# A minibinder on the sheet of a SnoaL-like protein

The surface in question is a stretch of beta sheet, with its neighbouring loops, on a SnoaL-like domain-containing protein from Sulfitobacter. It mixes aromatic, aliphatic and charged side chains. The binder is a 67-residue helical miniprotein.

Target sequence: MQPEFEKASDVSEYLLNRTGVALMQGDFESFAPCFILPQHIETFEGRCYVTDRETLHQIFRAVRENYRQRGVTRVVRHCVQAEFKSKNRVEALHEARVYRGDDLLQPPYRTFSWLERREEEGWKVAYSLYAITQAEDHINALLSATAPKRGPSPSH

Starting binder: MSGIEWAAIVESALPPGVVVPAMPDPDDDEAYDAVVERLAALVPPDSGYSPERLRRALERLRERRRR

Structure prediction before any mutation:
Amino acid sequence: MQPEFEKASDVSEYLLNRTGVALMQGDFESFAPCFILPQHIETFEGRCYVTDRETLHQIFRAVRENYRQRGVTRVVRHCVQAEFKSKNRVEALHEARVYRGDDLLQPPYRTFSWLERREEEGWKVAYSLYAITQAEDHINALLSATAPKRGPSPSH
Amino acid sequence: MSGIEWAAIVESALPPGVVVPAMPDPDDDEAYDAVVERLAALVPPDSGYSPERLRRALERLRERRRR
């Protein structure tokens, strides 16, 4: 169920909570409906065109593997700024901190998103730009689906 | 017009206290290029972030806003 929101920041916080919990629990079935597909996700290093649910799942797994390898125990995110662009569109900026216990594992980083309200499905993420300046393996996980696809050639 | 994405990119790349200019008209090549080059010159040398990364991010934003 998608609640009604008075403030644009509440739309952002709602999606941050749902996506964050699902990601940390490894719950792709709760994670995937929070996103509109297809969409681009971007970093300063490049972008990935996420065409379908399977591509999103690949990125989900890559980000979770990055977290596992680094011993991430929690990711804290909060909305820094948000505004309605229409009744059905929010542009939002959030800041994220990635921890192992009390140790911050990378500089805090900001993510810009636009969020769209789908009539019967509620608010979803339609685009994100991750402004990560350090953490190459994190960036590589976010871009993990940008590799050129192999043609129909058999494996060699 | 919203400047949140422009500000997110520029503020993430530049030190605190740098005045972030308004996003130039994305259809005005000369104005846009001039601001991009001015901002790129302010990128600190002490991180994994570079003027070229800022330039590419701002060019991708420009292309999105031209449509």
């Amino acid at each position: 169920m998608q609640p009604e929101f008075e403030k644009a920041s509440d739309v952002s916080e709602y999606l941050l909570n749902r996506t964050g919990v699902a990601l940390m629990q490894g719950d792709f079935e709760s994670f995937a409906p929070c996103f509109i597909l297809p969409q681009h996700i971007e970093t300063f290093e490049g972008r990935c065109y996420v065409t379908d649910r399977e591509t999103l799942h690949q990125i989900f797994r890559a980000v979770r593997e990055n977290y596992r390898q680094r011993g991430v125990t929690r990711v804290v995110r909060h909305c820094v700024q948000a505004e309605f662009k229409s009744k059905n569109r929010v542009e939002a900026l959030h800041e994220a901190r990635v921890y192992r216990g009390d140790d911050l594992l990378q500089p805090p980083y900001r993510t810009f998103s636009w969020l769209e309200r789908r009539e019967e499905e509620g608010w979803k993420v339609a685009y994100s730009l991750y402004a990560i300046t350090q953490a190459e393996d994190h960036i590589n996980a976010l871009l993990s689906a940008t590799a050129p696809k192999r043609g129909p050639s058999p494996s060699h | 017009m919203s400047g949140i994405e422009w500000a997110a990119i520029v503020e993430s790349a530049l030190p605190p206290g740098v005045v972030v200019p308004a996003m130039p008209d994305p259809d005005d090549d000369e104005a846009y290029d001039a601001v991009v080059e001015r901002l790129a010159a302010l990128v600190p040398p002490d991180s994994g972030y570079s003027p070229e990364r800022l330039r590419r991010a701002l060019e991708r934003l420009r292309e999105r806003r031209r449509r």

All structures and effects on binding here are computed, reflecting how a model judges the interface, and none is measured. Each variant is built on the current lead, the best design so far, and compared with it. The starting binder has no reliably modelled position on the target.

## The outer helices and the loop before helix 3

The first variant changes E to L at position 5, in helix 1, and R to H at position 65, in helix 3, and scores below the starting binder. Both substitutions remove charge, but neither design docks convincingly, so contacts cannot explain the difference.

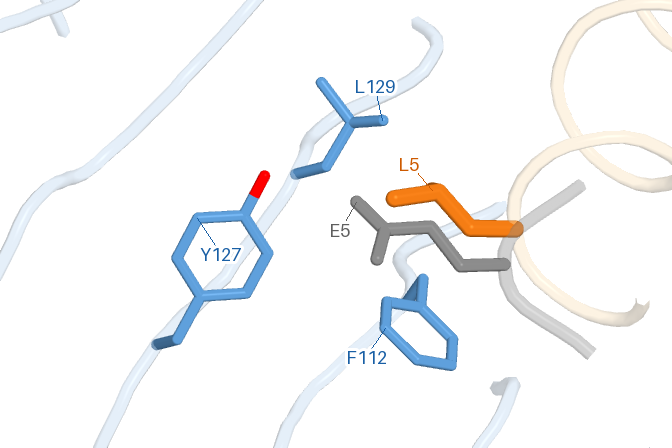
E to L at position 5 near target F112, Y127 and L129, with the old side chain gray, the new one orange and target residues blue. Dashes in these pictures mark polar contacts in a single prediction; the text counts only contacts that most of the models share.

Pairing S to Y at position 12, in helix 1, with Y to E at position 49, in the loop, gives a predicted loss. The binder's placement remains uncertain, and neither substitution can be singled out.

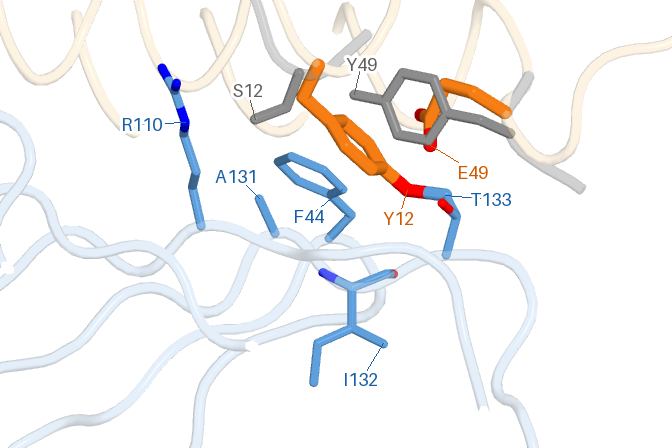
S to Y at position 12 and Y to E at position 49, with target F44, R110 and A131.

R to E at position 53 is disfavored by the calculation. It reverses a charge on helix 3, but there is still no dependable interface to interpret.

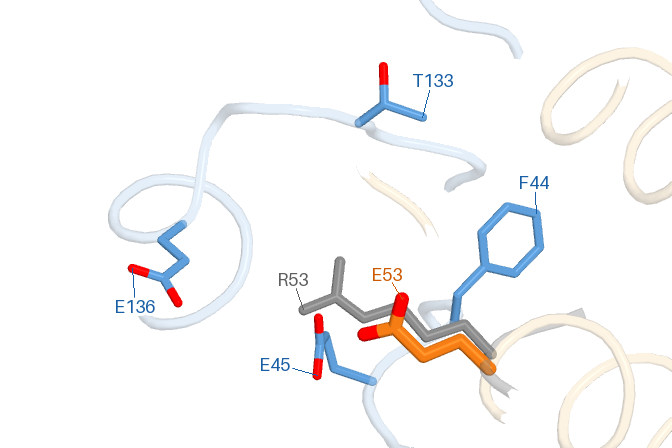
R to E at position 53, with target F44 and E45.

G to D at position 48 with R to L at position 60 scores below the current lead. The loop gains an acid and helix 3 loses a base, while the binding mode stays unresolved.

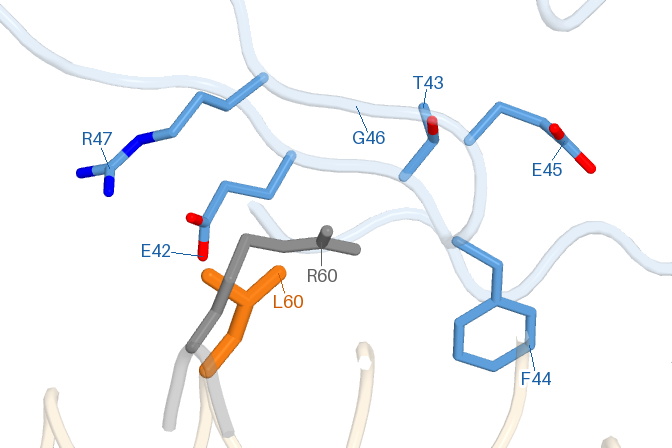
R to L at position 60, with target E42, F44 and R47.

Y to P at position 49 brings a large predicted gain. The binder now docks in a defined way, with its P49 against target F44. Proline restricts the backbone and offers a compact nonpolar ring, so it may both shape the loop and suit the aromatic partner. This variant becomes the current lead.

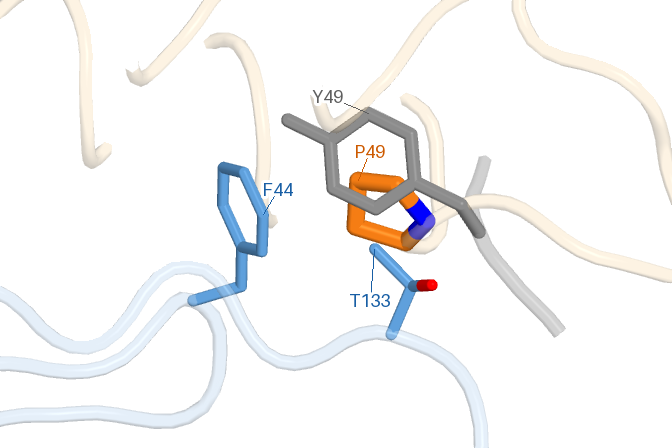
Y to P at position 49, with target F44 and T133.

## Helix 3 and the binder's body

With R to S at position 60, the calculation returns a loss. The arginine lies against target E42 and R47, forming a salt bridge with E42 and a hydrogen bond to the T43 backbone. Serine manages only a hydrogen bond to E42, which suggests that reach and positive charge matter here.

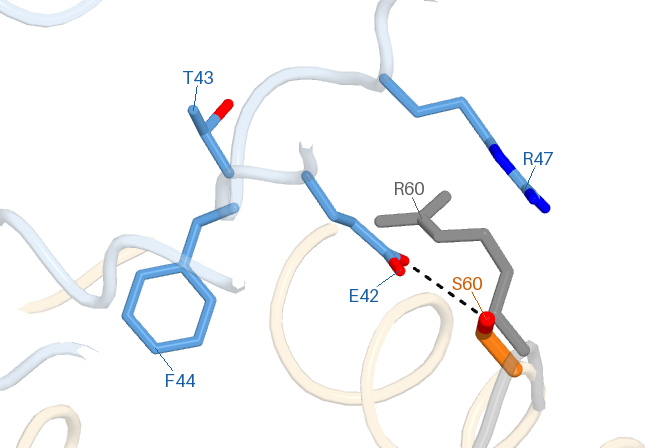
R to S at position 60, with target E42, T43 and R47.

V to A at position 10, in helix 1, and A to E at position 34, in helix 2, together score far below the current lead. Neither position contacts the target consistently, before or after, yet binder E5 loses its hydrogen bond to target Y127. The effect may be indirect, through the binder's own packing.

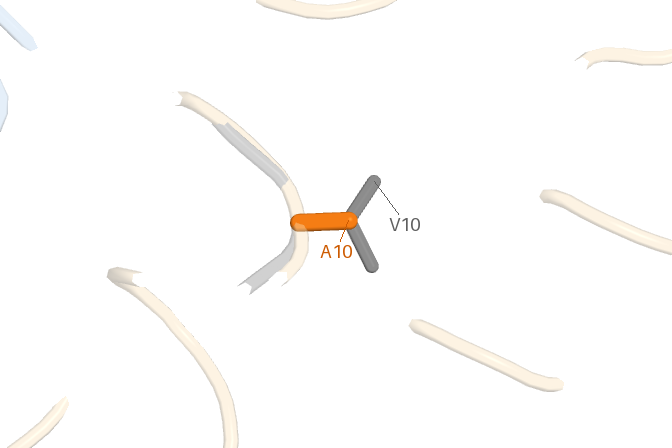
V to A at position 10, with no target residue close enough to draw.

## Helix 1 across the sheet

A to F at position 8 leaves the prediction about level. Alanine only grazes target L93, F112 and A131, whereas phenylalanine rests against these and against R110, T111 and L129. However, binder E5 loses its hydrogen bond to target Y127, and binder E11 its salt bridge to target R110. Better packing may be offset by lost polar contacts, and the lead is unchanged.

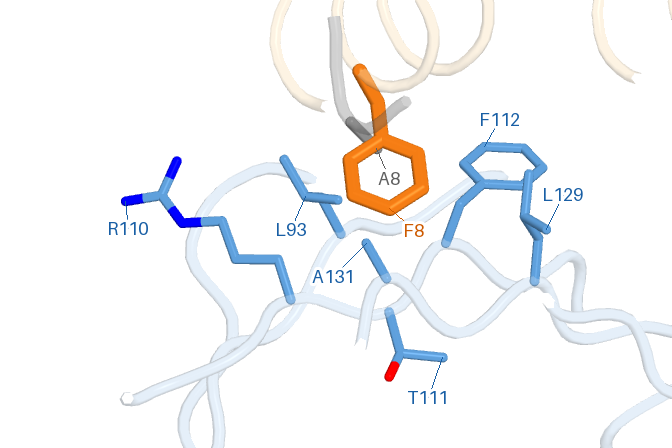
A to F at position 8, with target L93, R110, F112 and L129.

A large predicted loss follows M to Q at position 1 combined with E to R at position 5. In the lead, the methionine brushes target K85, while the glutamate lies against target F112 and hydrogen-bonds to Y127. The variant no longer docks reliably. Charge reversal at the more engaged position is a plausible cause, but is not isolated.

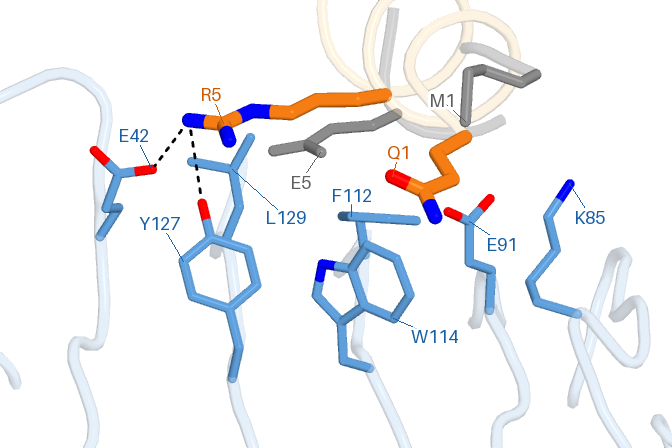
E to R at position 5 and M to Q at position 1, with target K85, F112 and Y127.

I to H at position 4 plus E to D at position 11 is disfavored. Isoleucine sits against target Q81, E83, L93 and F112; histidine trades E83 for E91 and adds a hydrogen bond to Q81. The shorter acid keeps the salt bridge to target R110. Binder S12 leaves target F44 for backbone hydrogen bonds to R110 and A131, and binder E5 reaches target L129. Helix 1 seems to shift, and its new contacts do not make up the difference.

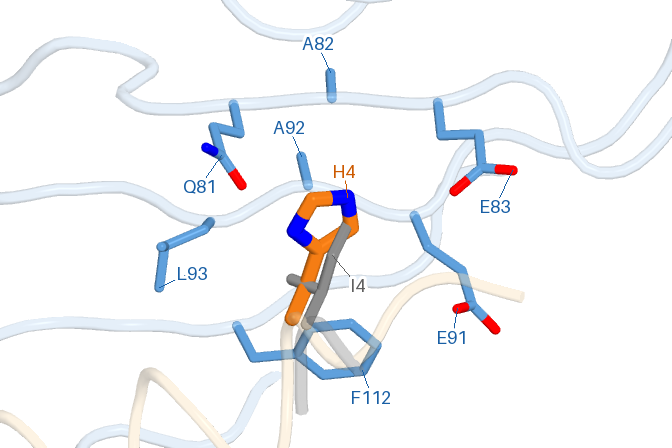
I to H at position 4, with target Q81, E91, L93 and F112.

On its own, S to Y at position 12 scores far below the current lead. The small serine fits against target F44, but with tyrosine the model finds no dependable placement. There is probably too little room for the ring.

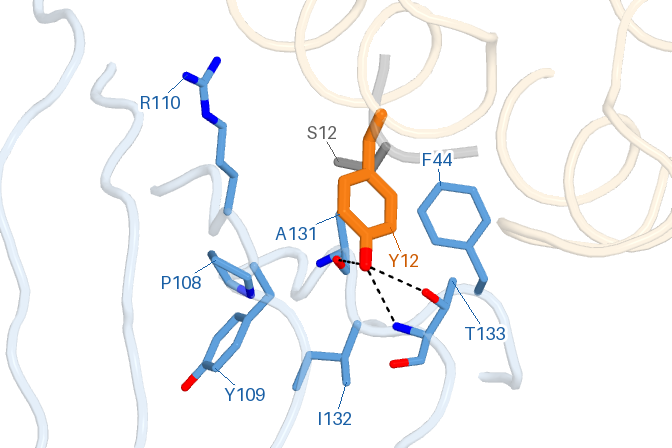
S to Y at position 12, with target F44, R110 and A131.

## The binder's loop

For S to W at position 47, the predicted loss is large. The serine contacts target Q134, and its backbone hydrogen-bonds to target T133; tryptophan only skims both. Binder S12 and R53 also leave target F44, and binder E5 loses target Y127, although binder A8 settles onto target F112. The bulky ring appears to disturb the seating of the whole binder.

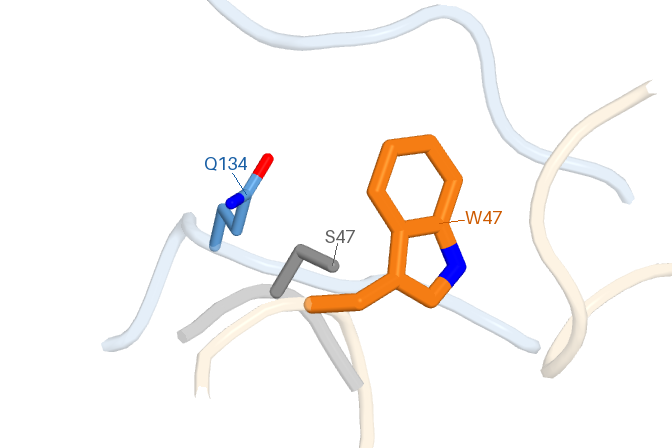
S to W at position 47, with target Q134.

D to E at position 46 makes no clear computed difference and is not kept. Neither acid has a lasting target contact, and the charge is conserved.

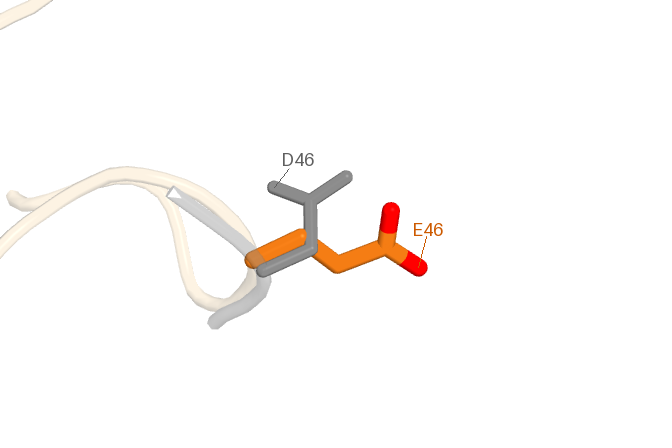
D to E at position 46, with no target residue close enough to draw.

## The sheet and the target's F44 loop

A to F at position 8 together with R to E at position 53 scores above the current lead. The phenylalanine again spreads over the target sheet around L93, F112 and L129, and the polar contacts of binder E5 and E11 again disappear. Position 53 stays against target F44, but its salt bridge with target E45 becomes a close approach of like charges. Binder R56 gains a hydrogen bond to the target F44 backbone, while binder R60 packs less against target E42 and nears the like-charged target R47.

The contacts do not readily explain this gain. The phenylalanine alone was neutral, and the glutamate alone was disfavored in the starting binder, so the benefit seems to depend on context. Both substitutions join P49 in the current lead.

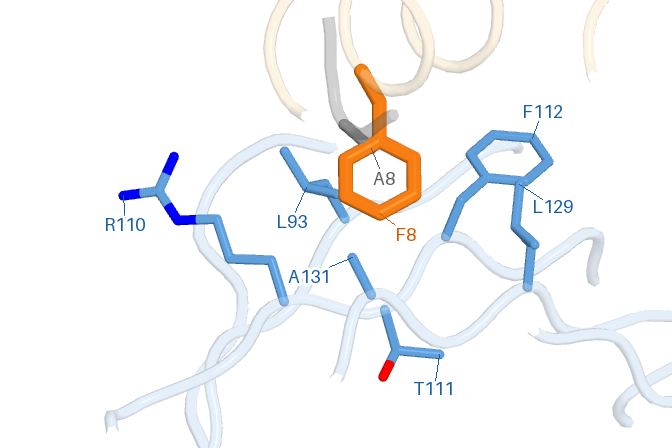
A to F at position 8, with target L93, R110, F112 and L129.

Changing P to N at position 49 and R to M at position 56 yields a predicted loss. Asparagine still meets target F44, but methionine loses the arginine's hydrogen bond to that residue's backbone and has no stable target contact. The missing bond, the more polar loop residue, or both could be responsible.

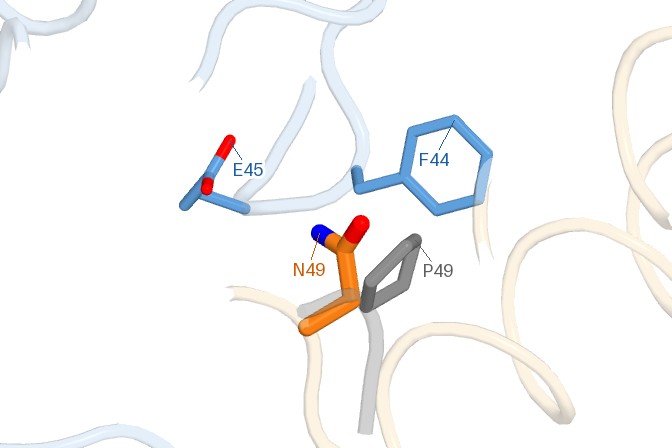
P to N at position 49, with target F44 and E45.

The calculation disfavors I to Q at position 4. Isoleucine covers target Q81, A82, E83 and F112, whereas glutamine packs only against F112 and hydrogen-bonds to Q81. Binder E5 regains target Y127, but binder R56 loses its bond to the target backbone. As with histidine, a polar group seems a poor exchange for branched nonpolar packing.

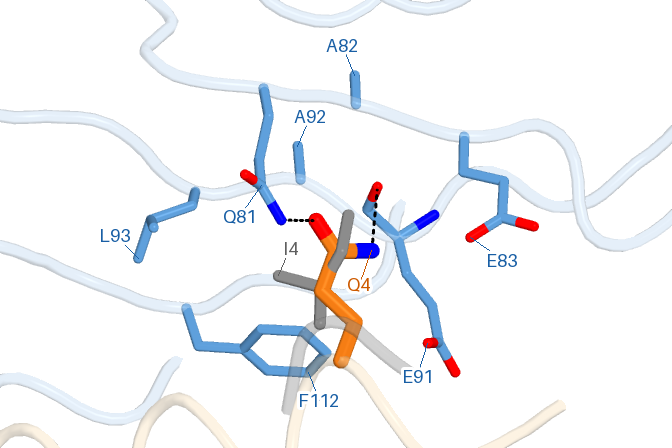
I to Q at position 4, with target Q81, A82, E83 and F112.

P to I at position 49 scores about the same as the current lead, so proline stays. Both side chains rest on target F44. At least in this background, a compact nonpolar contact may matter more than proline's rigidity.

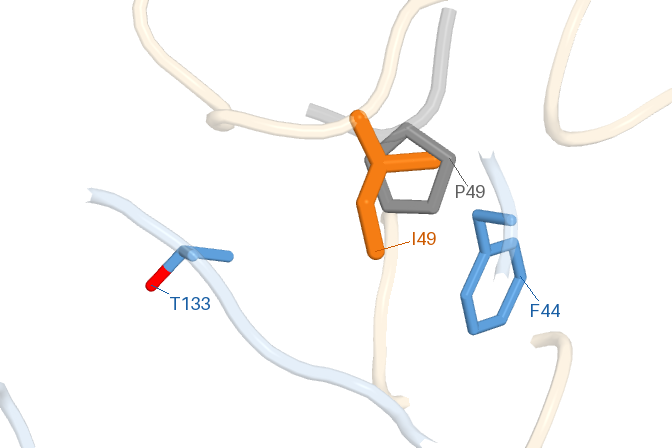
P to I at position 49, with target F44 and T133.

## The flanks of the interface

E to T at position 5 is strongly disfavored. Glutamate lies along target F112, which the shorter threonine hardly reaches. Binder I4 loses target A82 and E83, and binder R56 its hydrogen bond to the target backbone, despite new contacts from binder E53 to target E45 and binder R60 to target T43. The lead already lacks the hydrogen bond to target Y127, so glutamate's length and shape probably matter here.

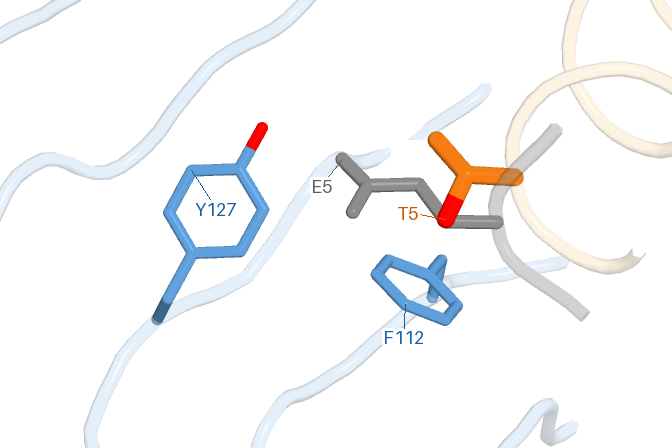
E to T at position 5, with target F112 and Y127.

S to N at position 12 with R to K at position 60 produces a large predicted loss. Asparagine still touches target F44, and lysine keeps the salt bridge to target E42 and the contact with R47. The contacts therefore leave the drop unexplained, and it cannot be assigned to either substitution.

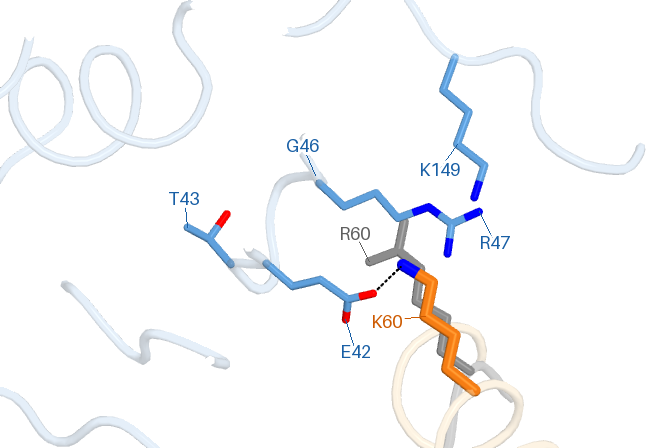
R to K at position 60, with target E42, T43 and R47.

## What the target asks of a binder

The best design overall carries Y to P at position 49, A to F at position 8 and R to E at position 53. It scores far above the starting binder and has a confidently modelled interface.

Final binder: MSGIEWAFIVESALPPGVVVPAMPDPDDDEAYDAVVERLAALVPPDSGPSPEELRRALERLRERRRR

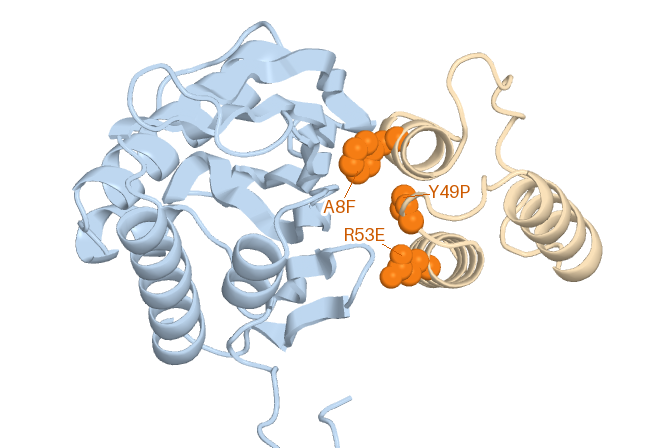
The whole final complex, with the target pale blue, the binder pale orange and side chains that differ from the start as orange spheres.

The predictions favor a binder that covers the sheet around target F112 and surrounds target F44. On the sheet, they favor branched, nonpolar I4 and long E5 from the binder, with aromatic F8 helping only in company with E53. Around target F44 sit binder I9, S12, P49, E53 and A57, while binder R56 hydrogen-bonds to its backbone. Position 49 does well with proline or isoleucine, and positions 12 and 47 with small serines.

Along helix 3, the modelled interface pairs binder arginines with target acids: R60 and R64 with E42, and R65 with E91. R64, which also contacts target Y127, is never varied, and R65 is not tested alone.

The calculations argue against bulky rings at binder positions 12 and 47, polar replacements at 4, and short side chains at 5 and 60. They also counsel care with positions away from the interface, and against assuming that an extra hydrogen bond improves predicted binding.